Mutational analysis of a minibinder against an archaeal SCP2 domain

The target is an SCP2 sterol-binding domain-containing protein from a Candidatus Bathyarchaeota archaeon, and the site lies toward the C-terminal end of the modelled chain. The binder is a helical protein of 82 residues.

Target sequence: MSDPFSILKENLEGNLDRITPVIKGWSKVFQFKVSDGEPFYIEFKNDKATVVKGEHKSPIATLIIKKEDLVKIIRGELDANQAFFKGVLKISGNILETLNLKKVLDTLRK

Starting binder sequence: SPVEEAEQALKNLREYAEELEENGLEFDEEFKEELMRAVDESGWSDEDKELFRRLLEELHRPNIDPSRVVDRYMREFRRRNQ

Computed backbone of the complex, before any changes:
Amino acid sequence: MSDPFSILKENLEGNLDRITPVIKGWSKVFQFKVSDGEPFYIEFKNDKATVVKGEHKSPIATLIIKKEDLVKIIRGELDANQAFFKGVLKISGNILETLNLKKVLDTLRK
Amino acid sequence: SPVEEAEQALKNLREYAEELEENGLEFDEEFKEELMRAVDESGWSDEDKELFRRLLEELHRPNIDPSRVVDRYMREFRRRNQ
């Protein structure tokens, strides 16, 4: 089973030129609490994205999900809105900001 | 089952309404449209889909109490599915 932290780290940090137009001017932290894995967060700052293990003190939103389901969302195999609607993905904090995160992930899939 | 899925969706929307209130946020039109699509693609009854569409439109209105709106639709849903 692939590790969602490693997948996101490689995809985001390895493709900055593709996502820079989308994340320009952002100062946002998205926390992932993986219920069967280690927590990590994505920090969008200085027109860059970094993926860091651990918990951030002040994320704009927190996404709570199982490892397998998160991998499916990253790969586009599970729609994030359907996952949220059905309770597979739980979100706390500024849930509206997760639409911005979705745009970044969608950009990388295409 | 479709009824159980719809009930769970209402519970998830109730939690979301609480997050909006705690964070001083309003229900966004873009998010409404995404949720409308999810409702349209569901296997729920036409009656349950219509209930959710009305709920989502009301959550988008200005000057509303999101938690009270969701609670009202939850009561309507439960009355119909007794």
């Amino acid at each position: 089973m692939s590790d969602p932290f490693s997948i996101l780290k490689e995809n985001l940090e390895g493709n900055l030129d593709r996502i820079t137009p989308v994340i320009k001017g952002w100062s946002k932290v998205f926390q992932f609490k993986v219920s069967d894995g280690e927590p990590f967060y994505i920090e969008f700052k200085n027109d860059k994205a970094t993926v860091v293990k651990g918990e951030h003190k002040s994320p704009i939103a927190t996404l709570i999900i199982k490892k397998e389901d998160l991998v499916k969302i990253i790969r586009g195999e599970l729609d994030a809105n359907q996952a949220f609607f059905k309770g597979v993905l739980k979100i706390s904090g500024n849930i509206l900001e997760t639409l911005n995160l979705k745009k970044v992930l969608d950009t990388l899939r295409k | 089952s479709p009824v159980e899925e719809a009930e769970q969706a209402l519970k998830n929307l109730r939690e979301y309404a609480e997050e909006l209130e705690e964070n001083g946020l309003e229900f966004d039109e873009e998010f409404k449209e995404e949720l409308m699509r999810a409702v349209d693609e569901s296997g729920w009854s036409d009656e349950d889909k219509e209930l959710f569409r009305r709920l989502l439109e009301e959550l988008h209105r200005p000057n509303i109490d999101p938690s009270r709106v969701v609670d009202r639709y939850m009561r309507e849903f439960r009355r119909r599915n007794q």

The site spans target residues Asp79 to Lys102. Asn81, Gln82, Phe84, Phe85 and Lys86 lie in a helix, Lys90, Ile91 and Ser92 in a strand, and Ile95, Leu96, Leu99 and Lys102 in a further helix, while Asp79 and Gly87 occupy loops. All lower-numbered residues named below belong to the binder.

Every structure and binding outcome described here is computed rather than measured. Each mutant is made from the best design so far, called the current lead, and is compared with it. The starting binder has no reliably predicted placement on the target.

Glu15Arg is flagged for a large gain in predicted affinity. The binder now settles into a defined pose, with Arg15, in its first helix, hydrogen bonding to the backbone of target Ile91 and resting against Ile95. Arginine probably suits this spot because it can donate to a backbone carbonyl, as glutamate cannot, while its aliphatic stem covers a hydrophobic neighbour. This mutant becomes the current lead.

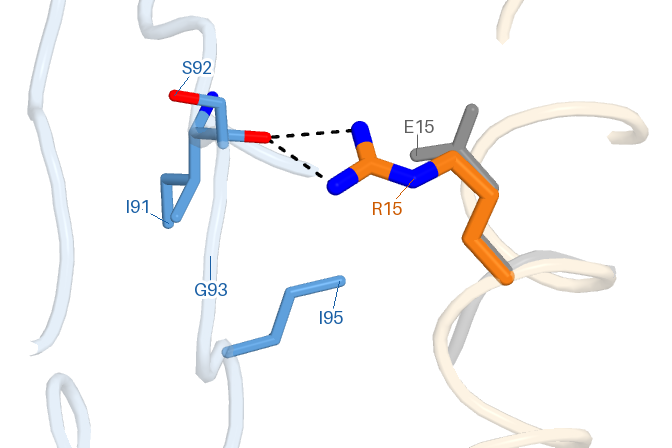
Glu15Arg near target Ile91, Ser92, Gly93 and Ile95, with the old binder overlaid on the new pose, the old side chain gray, the new one orange and target residues blue. Here and below, any dashes link polar atoms that lie close in one sampled model; a bond that most other predictions lack is treated as absent in the text.

In simulations of the complex, Glu34Arg/Val39Ile is predicted to bind far less favorably than the current lead. In the second helix, Glu34 contacts target Asn81 and forms a salt bridge with Lys102, but sits near the like-charged Asp79. Arg34 reverses this arrangement, pairing with Asp79 while approaching Lys102 and giving up Asn81. Ile39 touches Phe85 as valine does. Either the exchanged charge conflict or the added bulk could be responsible, and neither is kept.

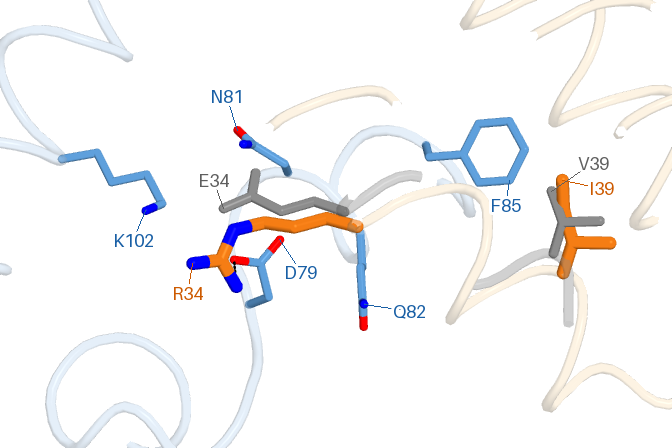
Glu34Arg/Val39Ile beside target Asp79, Asn81, Gln82, Phe85 and Lys102.

Against the target, Tyr16Asn is predicted to perform far worse than the current lead. Tyr16, in the first helix, covers target Leu96 and Leu99, whereas Asn16 meets Phe84 and Ile95 in a shifted pose. The binder gains contacts around Ser92 to Asn94, but Arg15 loses its hold on Ile91 and Ile95. A small amide seems a poor substitute for a ring on this hydrophobic surface.

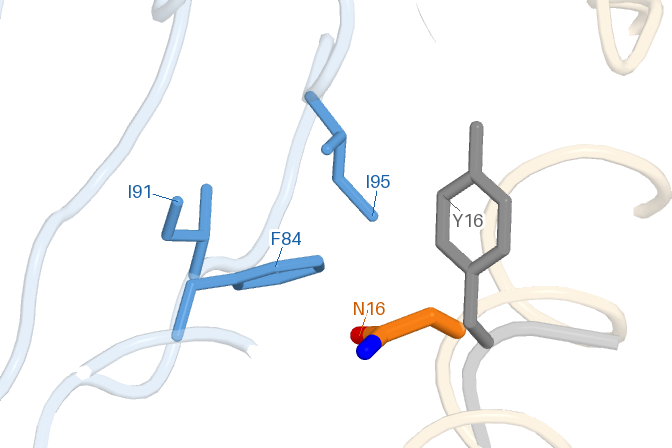
Tyr16Asn near target Phe84, Ile91 and Ile95, with the old binder overlaid on the new pose.

Tyr16Met/Glu19Ser is flagged for a large loss of predicted affinity. Met16 leaves the target leucines for Ile95, and Ser19, a helical turn away, gives up Leu96 and hydrogen bonds to the Gly93 backbone. Again the pose shifts and Arg15 disengages. The resemblance to Tyr16Asn suggests that the ring helps position the helix, although the serine may also contribute.

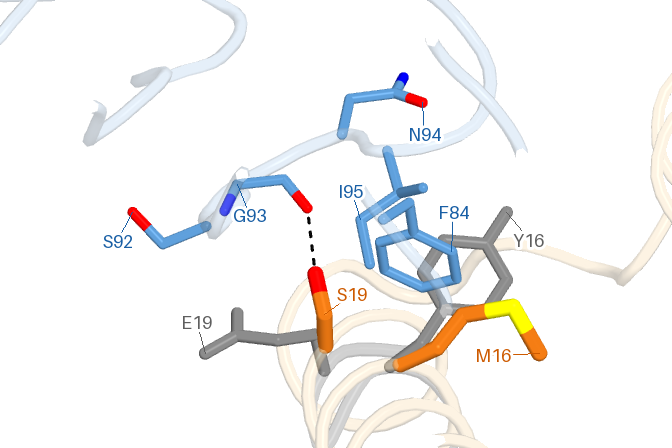
Tyr16Met/Glu19Ser near target Phe84, Ser92, Gly93, Asn94 and Ile95, with the old binder overlaid on the new pose.

In the modelled complex, Leu13Met binds much less favorably than the current lead. Leu13, in the first helix, only grazes target Phe85, and methionine engages it more fully. Elsewhere, Leu25 and Phe31 gain contacts, while the backbone hydrogen bond from Glu34 to Gln82 and the contact of Trp44 with Lys86 disappear. These exchanges do not clearly explain so large a decline.

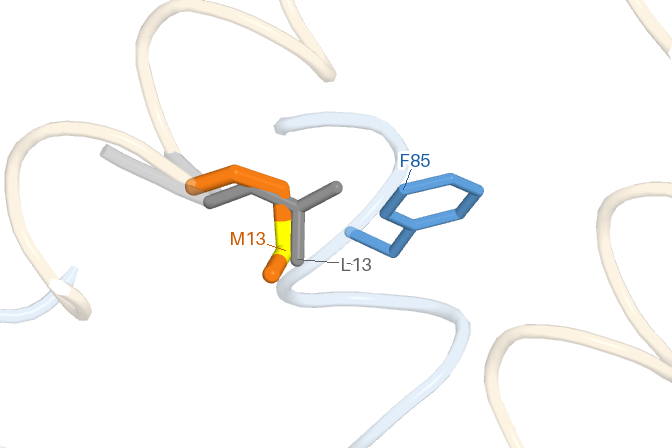
Leu13Met beside target Phe85.

Glu19Leu is predicted to perform far worse against the target than the current lead. Glu19 lies against target Ile95 and Leu96, which might seem to invite a hydrophobic residue, yet with leucine the binder can no longer be placed with confidence. The branched side chain may fit this space poorly, but no dependable structure is available to confirm it.

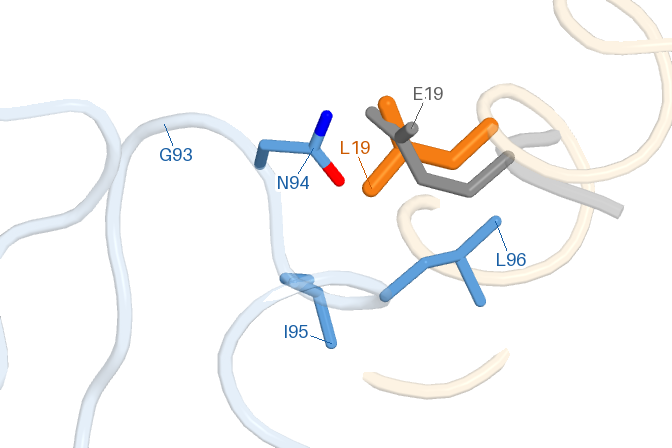
Glu19Leu with target Gly93, Asn94, Ile95 and Leu96.

Phe31Trp/Leu35Asp carries a flag for a large predicted loss of affinity. Both positions are in the second helix. Trp31 retains the contacts of phenylalanine with target Asn81 and Leu99 and adds Phe84, while Asp35 replaces leucine against Phe85. The salt bridge from Glu34 to Lys102 is lost. Holding a carboxylate against an aromatic face is plausibly costly, though the larger ring may share the blame.

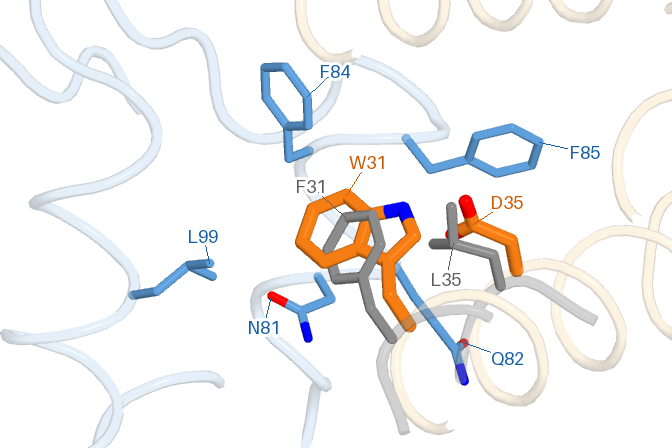
Phe31Trp/Leu35Asp beside target Asn81, Gln82, Phe84, Phe85 and Leu99.

In simulations, Phe31Tyr is computed to bind far less favorably than the current lead. Phe31 fits against target Asn81 and Leu99, and adding just a hydroxyl leaves the binder without a reliable pose. Together with the tryptophan mutant, this suggests little tolerance here for a larger or more polar ring.

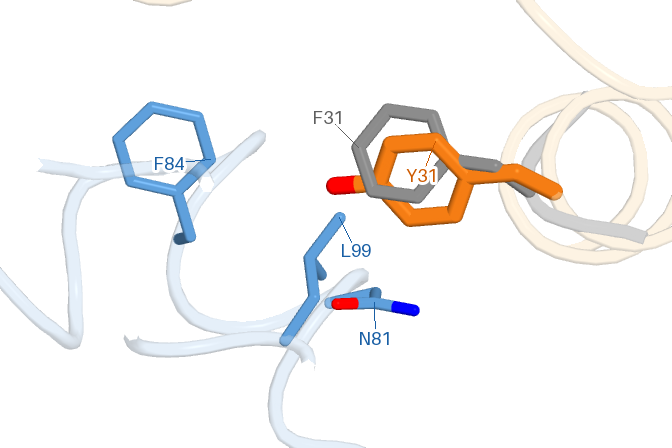
Phe31Tyr overlaid on the earlier design's pose, with target Asn81, Phe84 and Leu99.

Against the target, Asn12Tyr is expected to perform much worse than the current lead. Asn12, in the first helix, hydrogen bonds to the backbone of target Phe84 and Phe85. Tyrosine lies against Phe84 and Ile95 but forfeits those bonds, and Arg15 loses contact with Ile95. New contacts from Glu5 and Ala38 apparently cannot compensate for a short amide that matches the exposed backbone.

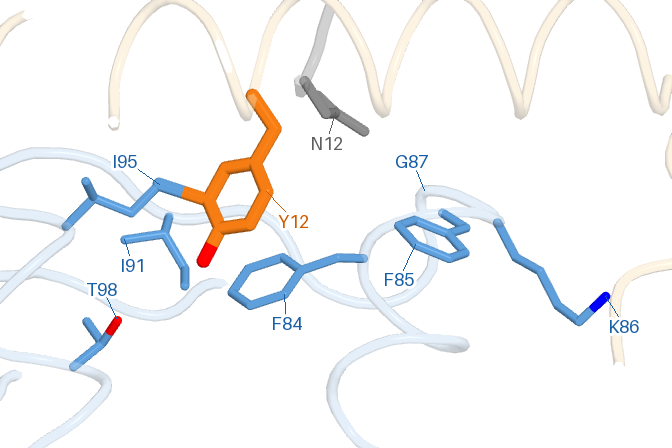
Asn12Tyr among target Phe84, Phe85, Lys86, Gly87, Ile91 and Ile95.

Arg15Trp/Trp44Ile is flagged for a loss of predicted affinity. Trp15 still hydrogen bonds to the target Ile91 backbone but no longer covers Ile95. In a binder loop, Trp44 lies against Phe85 and Lys86, whereas isoleucine only brushes Phe85. The pose shifts, taking Asn12 from Phe84 to Lys86 and Tyr16 off Leu96. Both mutations reduce hydrophobic contact, so either could account for the decline.

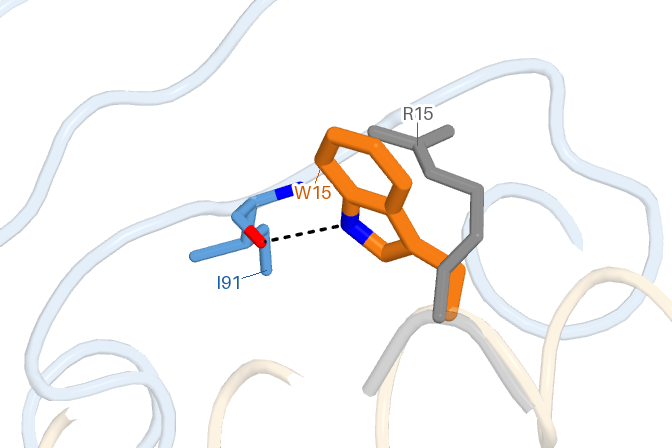
Arg15Trp beside target Ile91, with the old binder overlaid on the new pose.

In simulations of the complex, Tyr16Ile/Ala38Thr is expected to bind far less favorably than the current lead. No trustworthy pose remains. The mutant removes the ring over target Leu96 and Leu99 and enlarges the second-helix alanine facing Gln82 and Phe85. Both new residues are beta-branched and less suited to helices, but their effects cannot be separated.

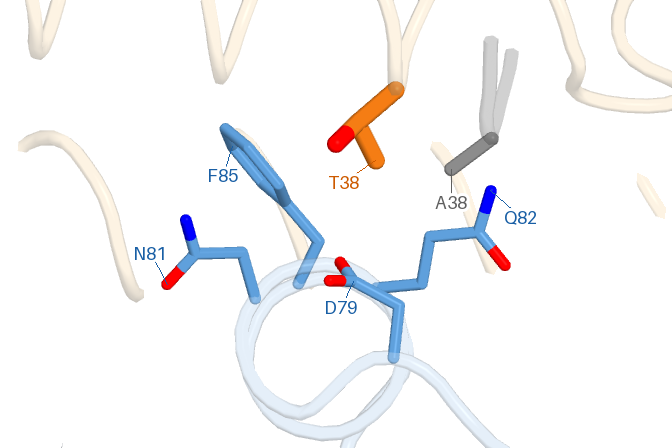
Ala38Thr with target Asp79, Asn81, Gln82 and Phe85.

Ala38Lys/Phe52Arg is predicted to perform far worse than the current lead. Lys38 forms a salt bridge with target Asp79 and stays against Gln82, but leaves Phe85. In the third helix, Phe52 also touches Phe85, while Arg52 makes no lasting target contact. Ala9 and Asn12 lose contacts with Phe85 too, and Arg15 releases the Ile91 backbone. Uncovering Phe85 probably costs more than the new ion pair returns.

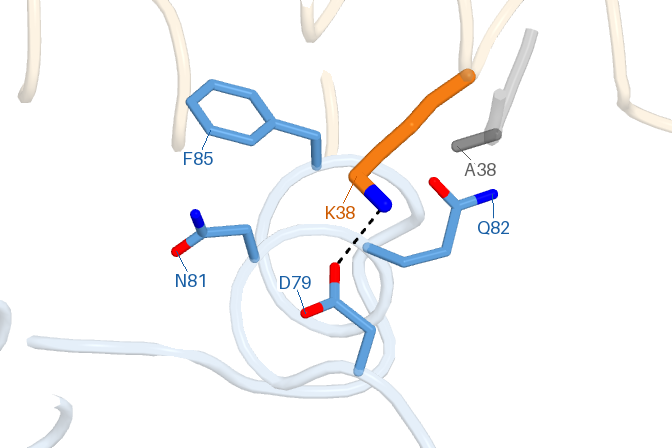
Ala38Lys beside target Asp79, Asn81, Gln82 and Phe85.

The flag on Ala9Val/Trp44Tyr is for lower predicted affinity. Val9, in the first helix, still meets target Phe85, and Tyr44 still meets Phe85 and Lys86. Nevertheless, the pose shifts, and Asn12 and Arg15 lose their hydrogen bonds to the backbone of Phe84 and Ile91, respectively. Altered side-chain shapes around Phe85 may displace these nearby polar contacts.

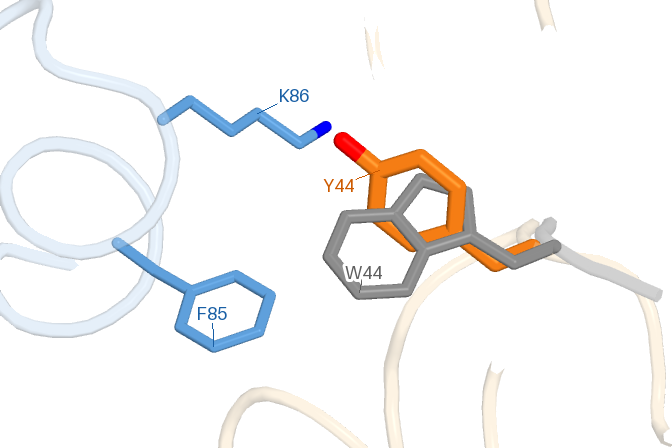
Trp44Tyr near target Phe85 and Lys86, with the old binder overlaid on the new pose.

In the modelled complex, Glu19Ala/Glu34Ser binds more favorably than the current lead. Ala19 keeps contact with target Leu96 and gives up Ile95. Ser34 loses the contacts with Asn81 and Lys102 and retains the backbone bond to Gln82, while replacing the repulsion from Asp79 with a hydrogen bond. Unlike glutamate or arginine, serine conflicts with neither nearby charge, and alanine removes a charge from a hydrophobic patch. Either may help, and both are carried into the new current lead.

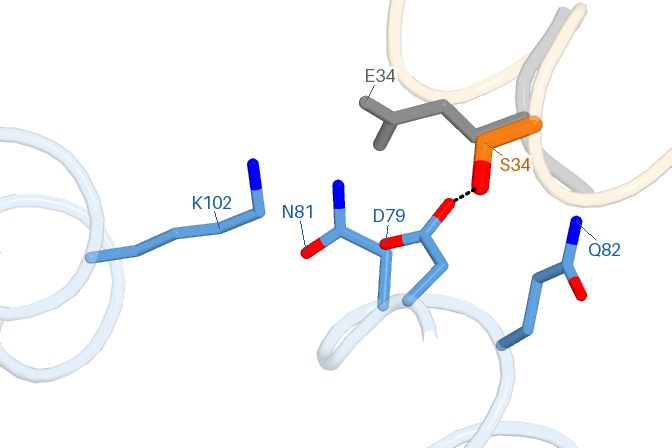
Glu34Ser beside target Asp79, Asn81, Gln82 and Lys102.

Against the target, Asn23Gln/Phe52Tyr is predicted to perform worse than the current lead. Gln23, in the first helix, touches target Leu96 as asparagine does, and Tyr52 preserves the contact with Phe85. The partners are unchanged, so the contacts leave this result unexplained.

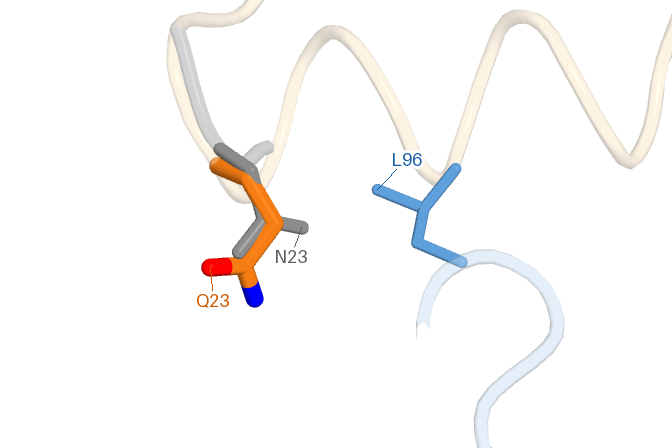
Asn23Gln beside target Leu96.

Leu20Lys is flagged for a decline in predicted affinity. Leu20, in the first helix, makes only marginal contact with target Leu96. Lysine engages that residue more closely, while Tyr16 leaves it and contacts Asn81 and Phe84. The likely cost is that a charged side chain takes the place of a ring on the hydrophobic patch.

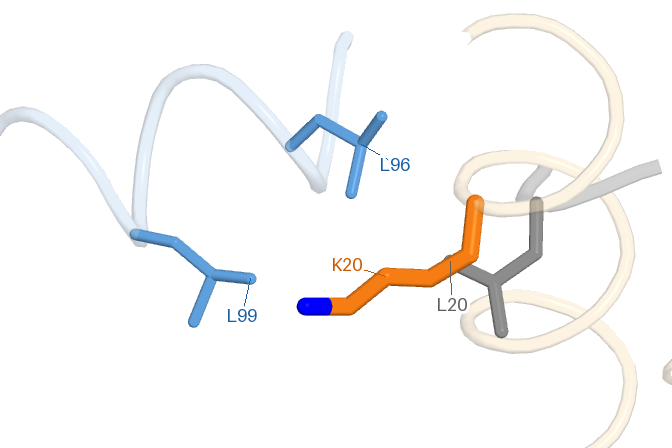
Leu20Lys near target Leu96 and Leu99.

In simulations, Trp44Glu is predicted to bind less favorably than the current lead. The loop tryptophan rests on target Phe85, whereas glutamate finds no persistent partner, not even the neighbouring Lys86. This single mutation supports the inference, consistent with the isoleucine and tyrosine mutants, that the broad indole ring is useful here.

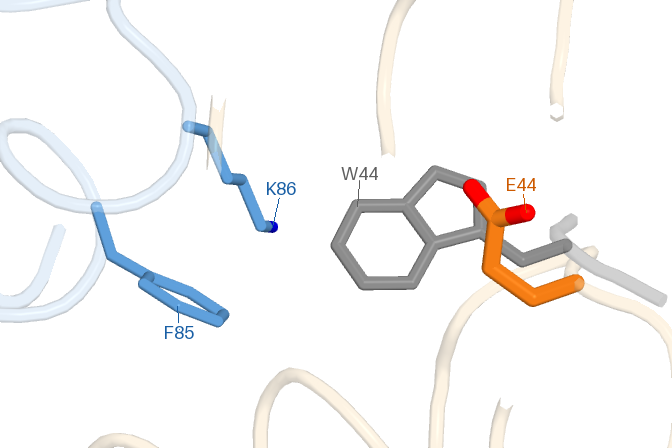
Trp44Glu near target Phe85 and Lys86.

Leu25Trp/Ala38His is expected to perform far worse against the target than the current lead. Trp25 turns the glancing contact of a loop leucine with target Leu96 into a fuller one, and His38 keeps both Gln82 and Phe85. Asn12, Tyr16 and Leu20 also gain contacts, so contact loss offers no explanation. Crowding is possible, since every enlargement of Ala38 fares badly, although always alongside another mutation.

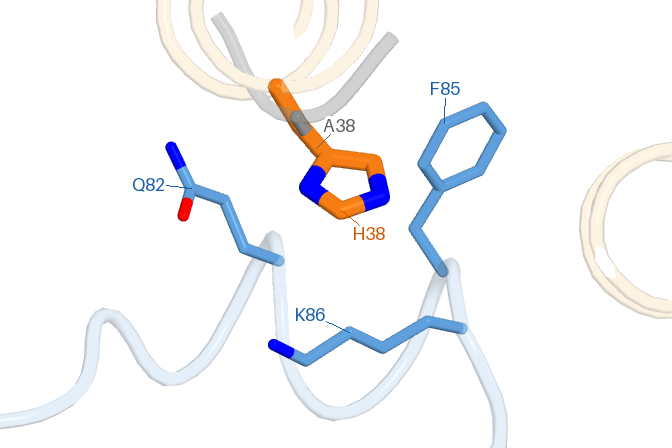
Ala38His beside target Gln82, Phe85 and Lys86.

Gln8Glu/Leu25Val is flagged for a gain in predicted affinity. Gln8, in the first helix, has no stable target partner, while Glu8 forms a salt bridge with Lys90 on the target strand. Val25 sits more closely against Leu96 than leucine does. Arg37 also pairs with Asp79, and Asn12 and Tyr16 add contacts with Phe85 and Phe84, respectively. Charge complementarity and a neater loop fit are both plausible contributors, and this mutant becomes the current lead.

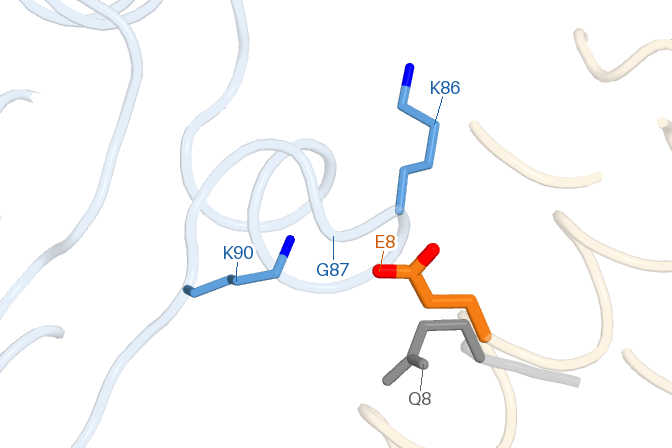
Gln8Glu near target Lys86, Gly87 and Lys90.

The best design overall is thus Gln8Glu/Glu15Arg/Glu19Ala/Leu25Val/Glu34Ser. It has a confidently modelled interface and is predicted to bind far more favorably than the starting binder.

Final binder sequence: SPVEEAEEALKNLRRYAEALEENGVEFDEEFKESLMRAVDESGWSDEDKELFRRLLEELHRPNIDPSRVVDRYMREFRRRNQ

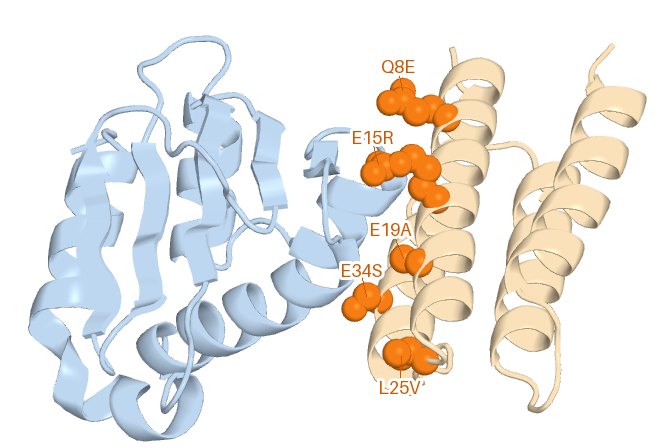
The whole final complex, with the target pale blue, the binder pale orange and the side chains that differ from the start as orange spheres.

The predictions favor a binder that encloses target Phe85 and covers the neighbouring hydrophobic surface of Phe84, Ile95, Leu96 and Leu99. Around Phe85, they favor the small Ala9 and Ala38, the aliphatic Leu35 and Val39, and the aromatic Trp44 and Phe52. The adjoining surface appears to need the rings of Tyr16 and Phe31, with the compact Ala19, Asn23 and Val25 around Leu96. Among polar contacts, the best supported are those to the target backbone, made by the short amide of Asn12 at Phe84 and Phe85 and the long donor Arg15 at Ile91. At the edges, the favored design places the acidic Glu8 opposite Lys90, and the small, neutral Ser34 and basic Arg37 beside Asp79, though none of these is tested in isolation.

The predictions disfavor removing the ring at binder position 16, adding a hydroxyl at 31, and replacing Asn12 with a bulky ring. They also disfavor methionine at 13, leucine at 19, and charged replacements for the hydrophobic residues facing Phe85 or Leu96. Enlarging Ala38 is probably best avoided as well. Across these mutants, an added contact generally appears to be a poor bargain when it displaces the backbone hydrogen bonds or uncovers the target's hydrophobic residues.